The starting design was a 67-residue helical minibinder set against the regulatory protein RecX from Chromatiaceae.

Target sequence, possibly a single domain of the protein: MVDPPAPDEKSLFDSDALPGHDSLALEIRSRAIKLLTTREHSCLELQRKLEQRGYPPQAVRQVLDDLQRDDLLSEQRLAEAYVAERLGKGFGPVRIRFELREKGLSDAQIDPHLMLDDTQVLAVMARAHQRRFGPAARDDRATAAKRARFLEYRGFPSYLIARYLGDDG

Starting binder: MTREEILERLEEGDEPLSNEEAKELIREVRALIARGEEDPEELEELIEEVEQDASIAESLERREAKA

Predicted structure:
Amino acid sequence: MVDPPAPDEKSLFDSDALPGHDSLALEIRSRAIKLLTTREHSCLELQRKLEQRGYPPQAVRQVLDDLQRDDLLSEQRLAEAYVAERLGKGFGPVRIRFELREKGLSDAQIDPHLMLDDTQVLAVMARAHQRRFGPAARDDRATAAKRARFLEYRGFPSYLIARYLGDDG
Amino acid sequence: MTREEILERLEEGDEPLSNEEAKELIREVRALIARGEEDPEELEELIEEVEQDASIAESLERREAKA
């Protein structure tokens, strides 16, 4: 009667996972593409999210480099889309720049998308102000200081805030 | 709170979140994650947005003197 063999050593070193390199890269890439399908991302944003999932930082970096080469990851498209969205929601250029810097973009990457003249910024500011405080004919529920603080929080430049509130009543 | 209500506070608010408000909202988002209702990356992103809002007043206020 032959004893059953000990657990097969081949099965122990036969770890069916490849050395992990190609299989891991495909997994990271698949996850990154799912994230990019929801919206554009910066490299820093994807790096952070993928590391949070436990992927090794070096493997993530290689995949992100590949995605940039394939134009599936583009910080230029992120900046363009983000600026348009935030302006539409009534945020000013000072805040938008801060937010894009937090996503890891340089000023050189941001500047081309924030080339707004004063008239354009005033229009965004006026819409945000009117949405919050209503028509100029409302009673003085808000003081000039409260209006200025709101516009500062929204990230509009101080000189334009002063001009707008000085002209607007 | 719902995810929509948290987003509305961030987009419609008059002033930055206080540290207390931010901690409360983060707790609410983590409760949503614990329920397993949606993709956790979307909810983790919301946590980052809450944290960013809470820090924004100091960052904007500390921008160079007259800038």

The binder's third helix lay across the target, with E41 and E45 facing basic side chains and I56, S59 and L60 resting on a patch that included target F98 and Y153. The end of its first helix and the following loop reached target K89, R131, R132 and R154.

All structures here were predicted, and every binding outcome was inferred from them without measurement. Each trial mutated the parent sequence, meaning the best design up to that point. Mutations always refer to the binder.

## Trial 1: L60->A

L60, in the third helix, rested against target Y153. Trimming it to alanine was predicted to impair binding. The variant had no reliable pose, but a methyl group was probably too small to cover the tyrosine ring.

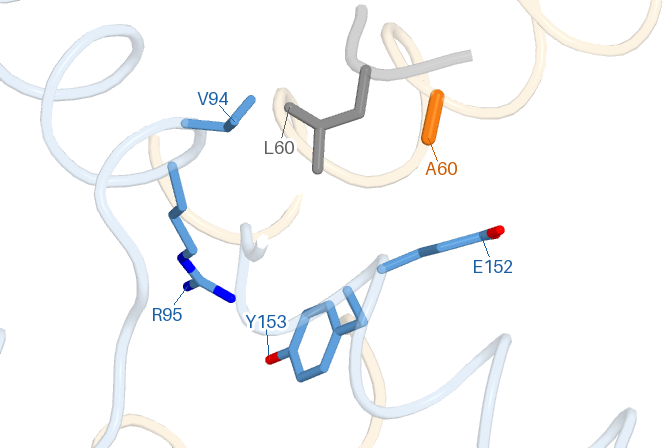
L60->A near target V94, R95, E152 and Y153, with the old side chain gray, the new one orange and target residues blue. The close-ups each come from a single predicted structure, whose polar contacts are dashed; the description keeps to bonds found in a majority of the models.

## Trial 2: E12->R + E41->R

E12, in the first helix, formed a salt bridge with target R131, while E41 paired with target R31 and R53 and touched L35. Reversing both charges was predicted to impair binding severely. No dependable pose emerged. Repulsion from the target's arginines was a likely cause, though neither mutation was tested alone.

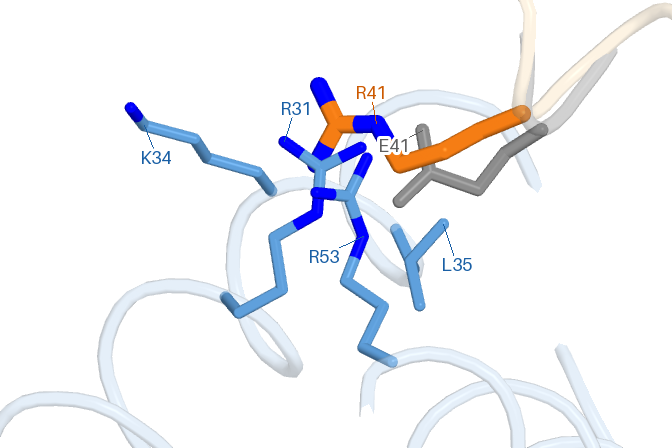
E41->R overlaid on the parent's pose, near target R31, K34, L35 and R53.

## Trial 3: E15->D + P16->K + I56->A

In the binder's loop, E15 made a backbone hydrogen bond to target Y153 and P16 leaned on the same residue. I56 lay against target R95 and F98. Together the mutations were predicted to impair binding greatly. The binder could not be placed with confidence, perhaps because it had lost both the proline's rigidity and some nonpolar surface.

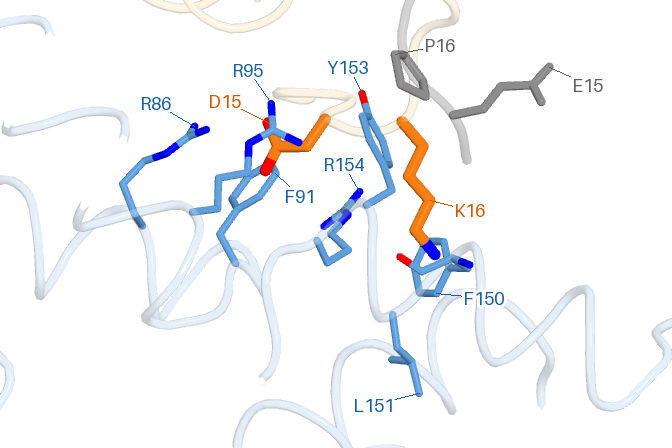
E15->D + P16->K overlaid on the parent's pose, near target F150, Y153 and R154.

## Trial 4: G13->Y + R63->N

Loop residue G13 grazed target F150, Y153 and R154, and R63, in the third helix, sat near the like charge of target R101. This pair was predicted to impair binding sharply, and left the pose uncertain. Any relief from repulsion may have been outweighed by forcing a large ring into a glycine's place.

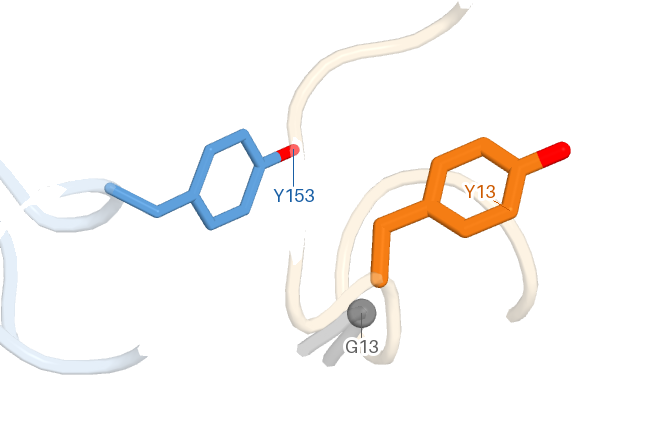
G13->Y beside target Y153.

## Trial 5: E45->Y

Binder E45 formed salt bridges with target R39 and K49. Tyrosine here was predicted to impair binding heavily. Without a trustworthy pose the reason was unclear, but a bulky aromatic ring may have fitted poorly among these polar side chains.

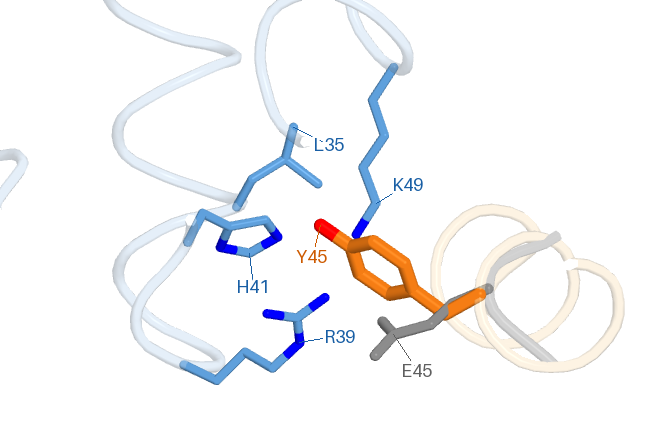
E45->Y overlaid on the parent's pose, near target L35, R39, H41 and K49.

## Trial 6: E11->I + E15->L

E11, in the first helix, paired with target K89 and made a backbone hydrogen bond to target R154, as E15 did to target Y153. The hydrophobic replacements were predicted to impair binding. No firm pose resulted. Since backbone bonds can survive a change of side chain, losing the acid beside K89 was a plausible cause.

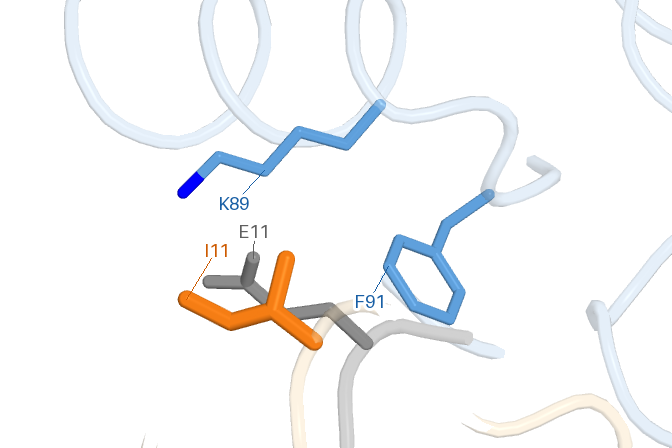
E11->I beside target K89 and F91.

## Trial 7: E41->Q + D53->W + S59->L

Along the third helix, E41 paired with target R31 and R53, D53 bonded to target R95 and Y153, and S59 touched target F98. The combination was predicted to impair binding severely and gave no reliable placement. Removing acids from a basic surface and adding tryptophan's bulk could each have contributed.

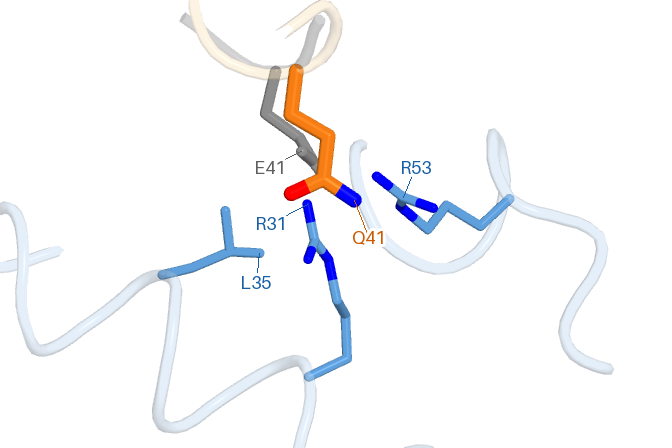
E41->Q overlaid on the parent's pose, near target R31, L35 and R53.

## Trial 8: E11->D

E11 lay against target K89 in a salt bridge and had a backbone hydrogen bond to target R154. Shortening it to aspartate was predicted to improve binding, and the variant became the parent sequence.

D11 kept those contacts and added a salt bridge to target R86, while binder G13 gained a backbone hydrogen bond to R154. Packing along the third helix also changed, with both gains and losses. The shorter acid probably placed its charge better between R86 and K89.

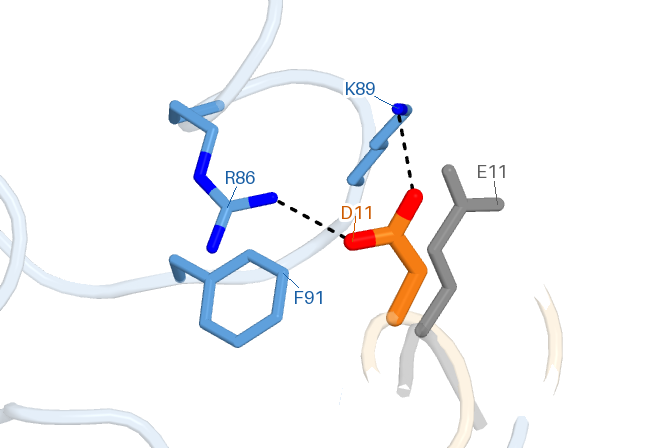
E11->D among target R86, K89 and F91.

## Trial 9: L10->I + Q52->R

L10, in the first helix, brushed target F91 and Y153, and Q52, in the third, now rested on target F98. These mutations were predicted to impair binding. I10 gained a backbone hydrogen bond to Y153 and R52 stayed on F98, but binder D11 lost its packing against target K89. The contacts did not clearly explain the result.

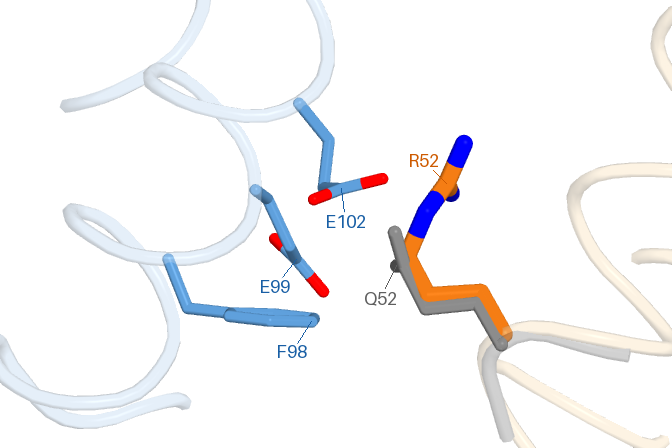
Q52->R near target F98, E99 and E102.

## Trial 10: D11->V + E41->Q + S59->F

D11 paired with target R86 and K89, E41 paired with target R31 and R53, and S59 touched target F98. Changing all three was predicted to impair binding.

The pose shifted. Q41 hydrogen-bonded to target T38 and F59 covered target V94 and F98, but the salt bridges at binder positions 11 and 41 were gone. Their loss apparently outweighed the gains, which included bridges from binder E48 to target R39 and K49.

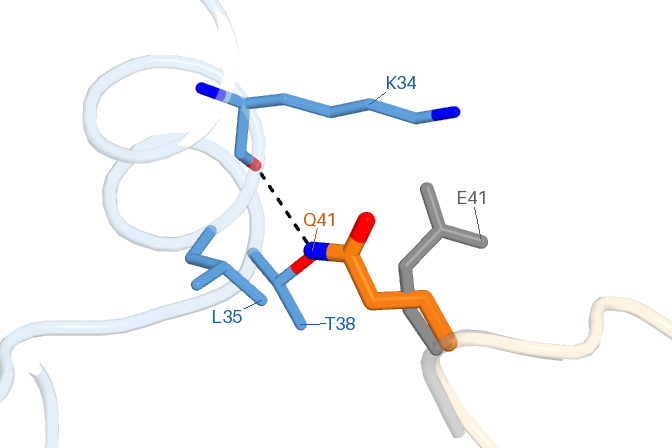
E41->Q near target K34, L35 and T38, with the old binder overlaid on the new pose.

## Trial 11: E45->N + Q52->L + I56->V

Binder E45 bridged to target R39 and K49 but also sat near the target's own E45. Binder Q52 touched target F98, and I56 touched target F98 and Y153. The set was predicted to improve binding, so all three mutations were carried forward.

In a shifted pose, N45 hydrogen-bonded to target T38 and K49, L52 lay on target E99 and E102, and V56 nestled against target R95, F98 and E99. Binder E48 gained a salt bridge to target R39, while E41 lost its bridge to target R31. The helix may have seated better, though no single mutation could be credited.

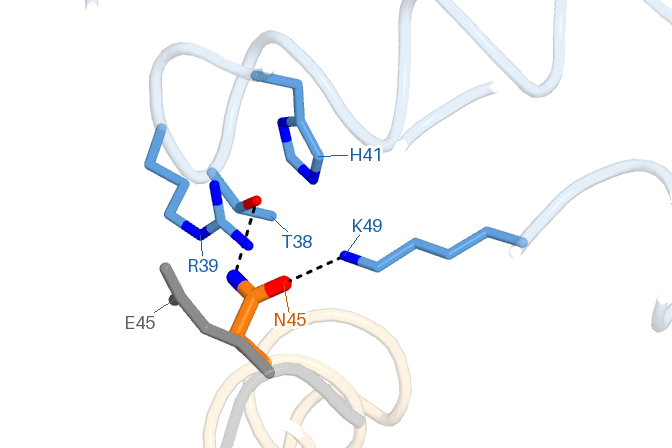
E45->N near target T38, R39, H41 and K49, with the old binder overlaid on the new pose.

## Trial 12: R9->K + D14->E + E41->K

R9, in the first helix, skimmed target Y153. Loop residue D14 paired with target R132 and lay on F150, and E41 rested on target L35. The mutations were predicted to impair binding greatly.

K9 made no lasting contact, E14 kept R132 but lost F150, and K41 touched target L35 and T38. A positive charge near target R31 and K34 was a likely liability, possibly compounded by looser loop packing.

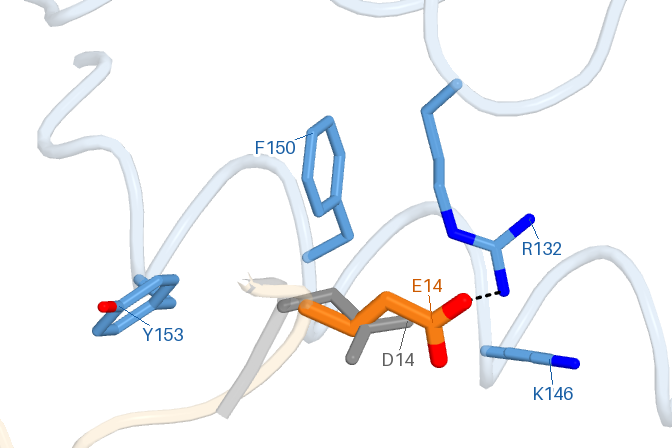
D14->E near target R132, K146, F150 and Y153.

## Trial 13: L10->M + E12->Q

L10 had only a glancing contact with target F91, whereas E12 formed a salt bridge with target R131. Replacing them was predicted to impair binding. M10 remained peripheral, Q12 merely brushed target R154, and binder V56 slipped off target E99. The missing salt bridge offered the simplest explanation.

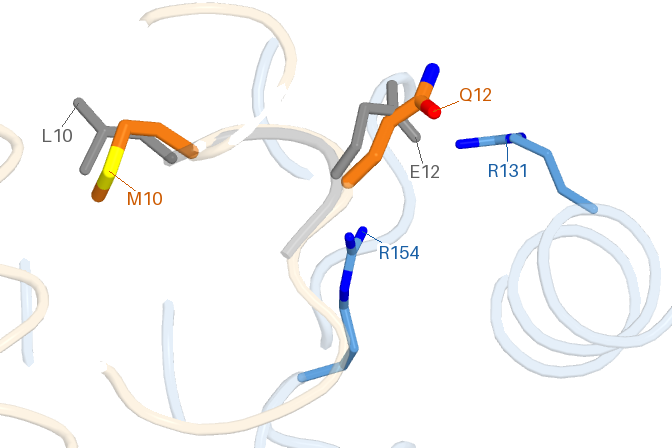
L10->M + E12->Q with target R131 and R154.

## Trial 14: E48->Q + L52->D

In the middle of the third helix, E48 paired with target R39 and K49 despite nearby target E45, and L52 lay on target E99 and E102. This change was predicted to impair binding sharply.

Q48 had no stable contact, D52 hardly reached E99, and binder E15 lost its backbone bond to target Y153. The variant probably suffered from removing an acid at a basic patch while adding one at an acidic patch.

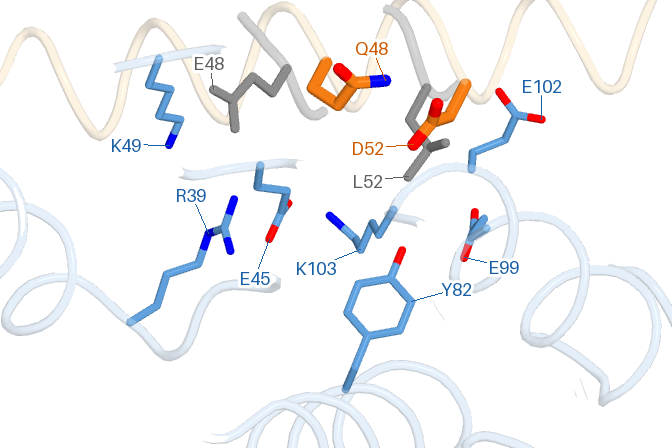
E48->Q + L52->D near target R39, K49, E99 and E102.

## Trial 15: E41->D + E64->R

At opposite ends of the third helix, E41 touched target L35 and E64 sat near the like charge of target E152. The pair was predicted to improve binding and entered the parent sequence.

D41 kept L35 and formed salt bridges with target R31 and K34. R64 paired with E152, although it also lay against positively charged target R149, and binder L60 gained packing on E152. Better charge matching at either end could have accounted for the gain.

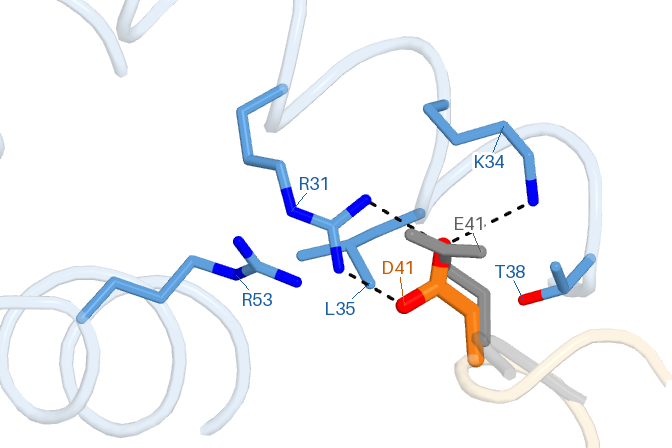
E41->D near target R31, K34, L35 and T38.

## Trial 16: D11->N + L60->P

D11 held a salt bridge to target K89 and a backbone bond to R154, while L60 covered target E152 and Y153. The substitutions were predicted to impair binding severely. No credible pose remained. Proline likely disrupted the third helix, and asparagine could not replace the acid's charge.

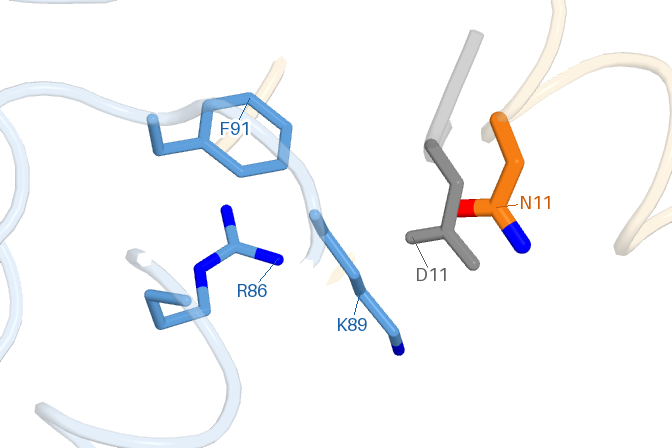
D11->N overlaid on the parent's pose, near target R86, K89 and F91.

## Trial 17: N45->Y + D53->W

N45 hydrogen-bonded to target T38 and K49, and D53 had a salt bridge to target R95 and a hydrogen bond to Y153. Aromatic rings at both sites were predicted to impair binding heavily.

Y45 only grazed target R39. W53 lay against target F91, R95 and Y153, but binder E12 and D39 lost their respective bridges to target R131 and K34. The added bulk may have disturbed the wider fit.

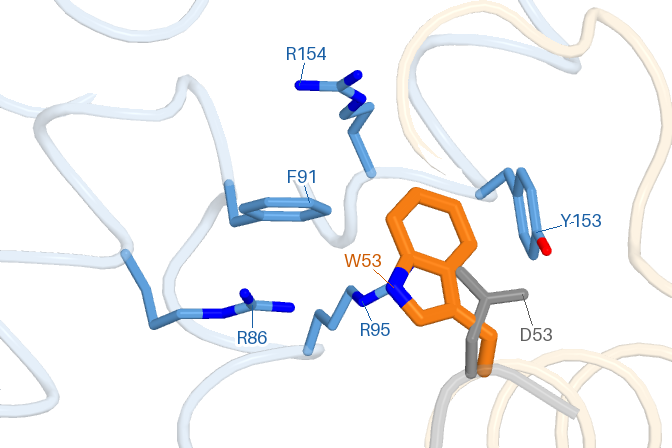
D53->W among target R86, F91, R95, Y153 and R154.

## Trial 18: D53->T + L60->Y

D53 bonded to target R95 and Y153, and L60 rested on target E152 and Y153. Together these mutations were predicted to improve binding, and both were kept.

T53 touched its neighbors only lightly, while Y60 retained leucine's partners. Binder V56 regained target E99, and E15 lost its backbone bond to Y153. Tyrosine's broader surface may have helped, or threonine may have been easier to bury than aspartate. The contacts did not settle which.

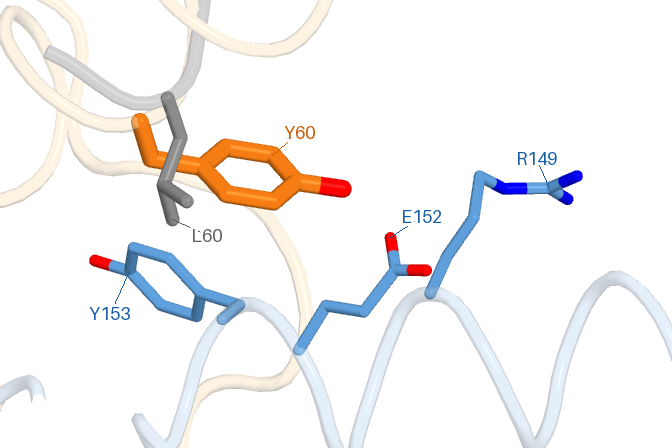
L60->Y beside target R149, E152 and Y153.

## Trial 19: E15->W + D41->M + Y60->R

E15 skimmed target Y153, D41 paired with target R31 and K34, and Y60 covered target E152 and Y153. The trio was predicted to impair binding. W15 stayed marginal, M41 touched target R31, K34 and L35 without salt bridges, and R60 kept only Y153. Binder D39 also lost its bridge to K34. Weaker charge pairing and reduced packing were both plausible causes.

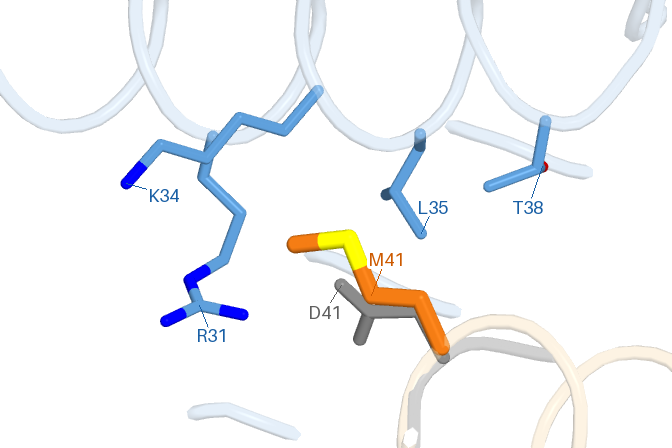
D41->M near target R31, K34, L35 and T38.

## The resulting design

The best design came from trial 18. It carried E11->D + E41->D + E45->N + Q52->L + D53->T + I56->V + L60->Y + E64->R, which together were predicted to improve binding greatly over the start, with a confidently modelled interface.

Final binder: MTREEILERLDEGDEPLSNEEAKELIREVRALIARGEEDPDELENLIEEVELTASVAESYERRRAKA

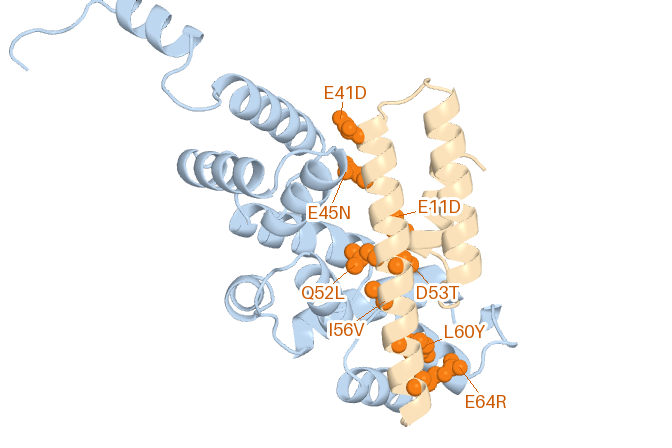
The final complex, with the target pale blue, the binder pale orange and side chains that differ from the start as orange spheres.

## What the target wanted

The predictions favored binder acids facing the target's basic patches: D11 at R86 and K89, E12 at R131, D14 at R132, D39 at K34, D41 at R31 and K34, and E48 at R39 and K49. Aspartate was preferred to glutamate at position 11, the only gain traced to a single mutation, and apparently at 41 too.

Elsewhere they favored a compact polar residue at binder position 45, modest size at 53, and aliphatic side chains at 52 and 56 against the target helix spanning R95 to E102. Target Y153 was covered by binder P16 and a large, uncharged residue at 60. Some salt bridges were dispensable, since those at binder positions 45 and 53 were given up in favored combinations.

The predictions argued against neutral or positive residues at binder positions 11, 12, 41 and 48, an acid at 52, bulky rings at 13, 45 and 53, and alanine or proline at 60. Of these, only tyrosine at 45 and alanine at 60 were tested alone, so the rest remained inferences from combined mutations.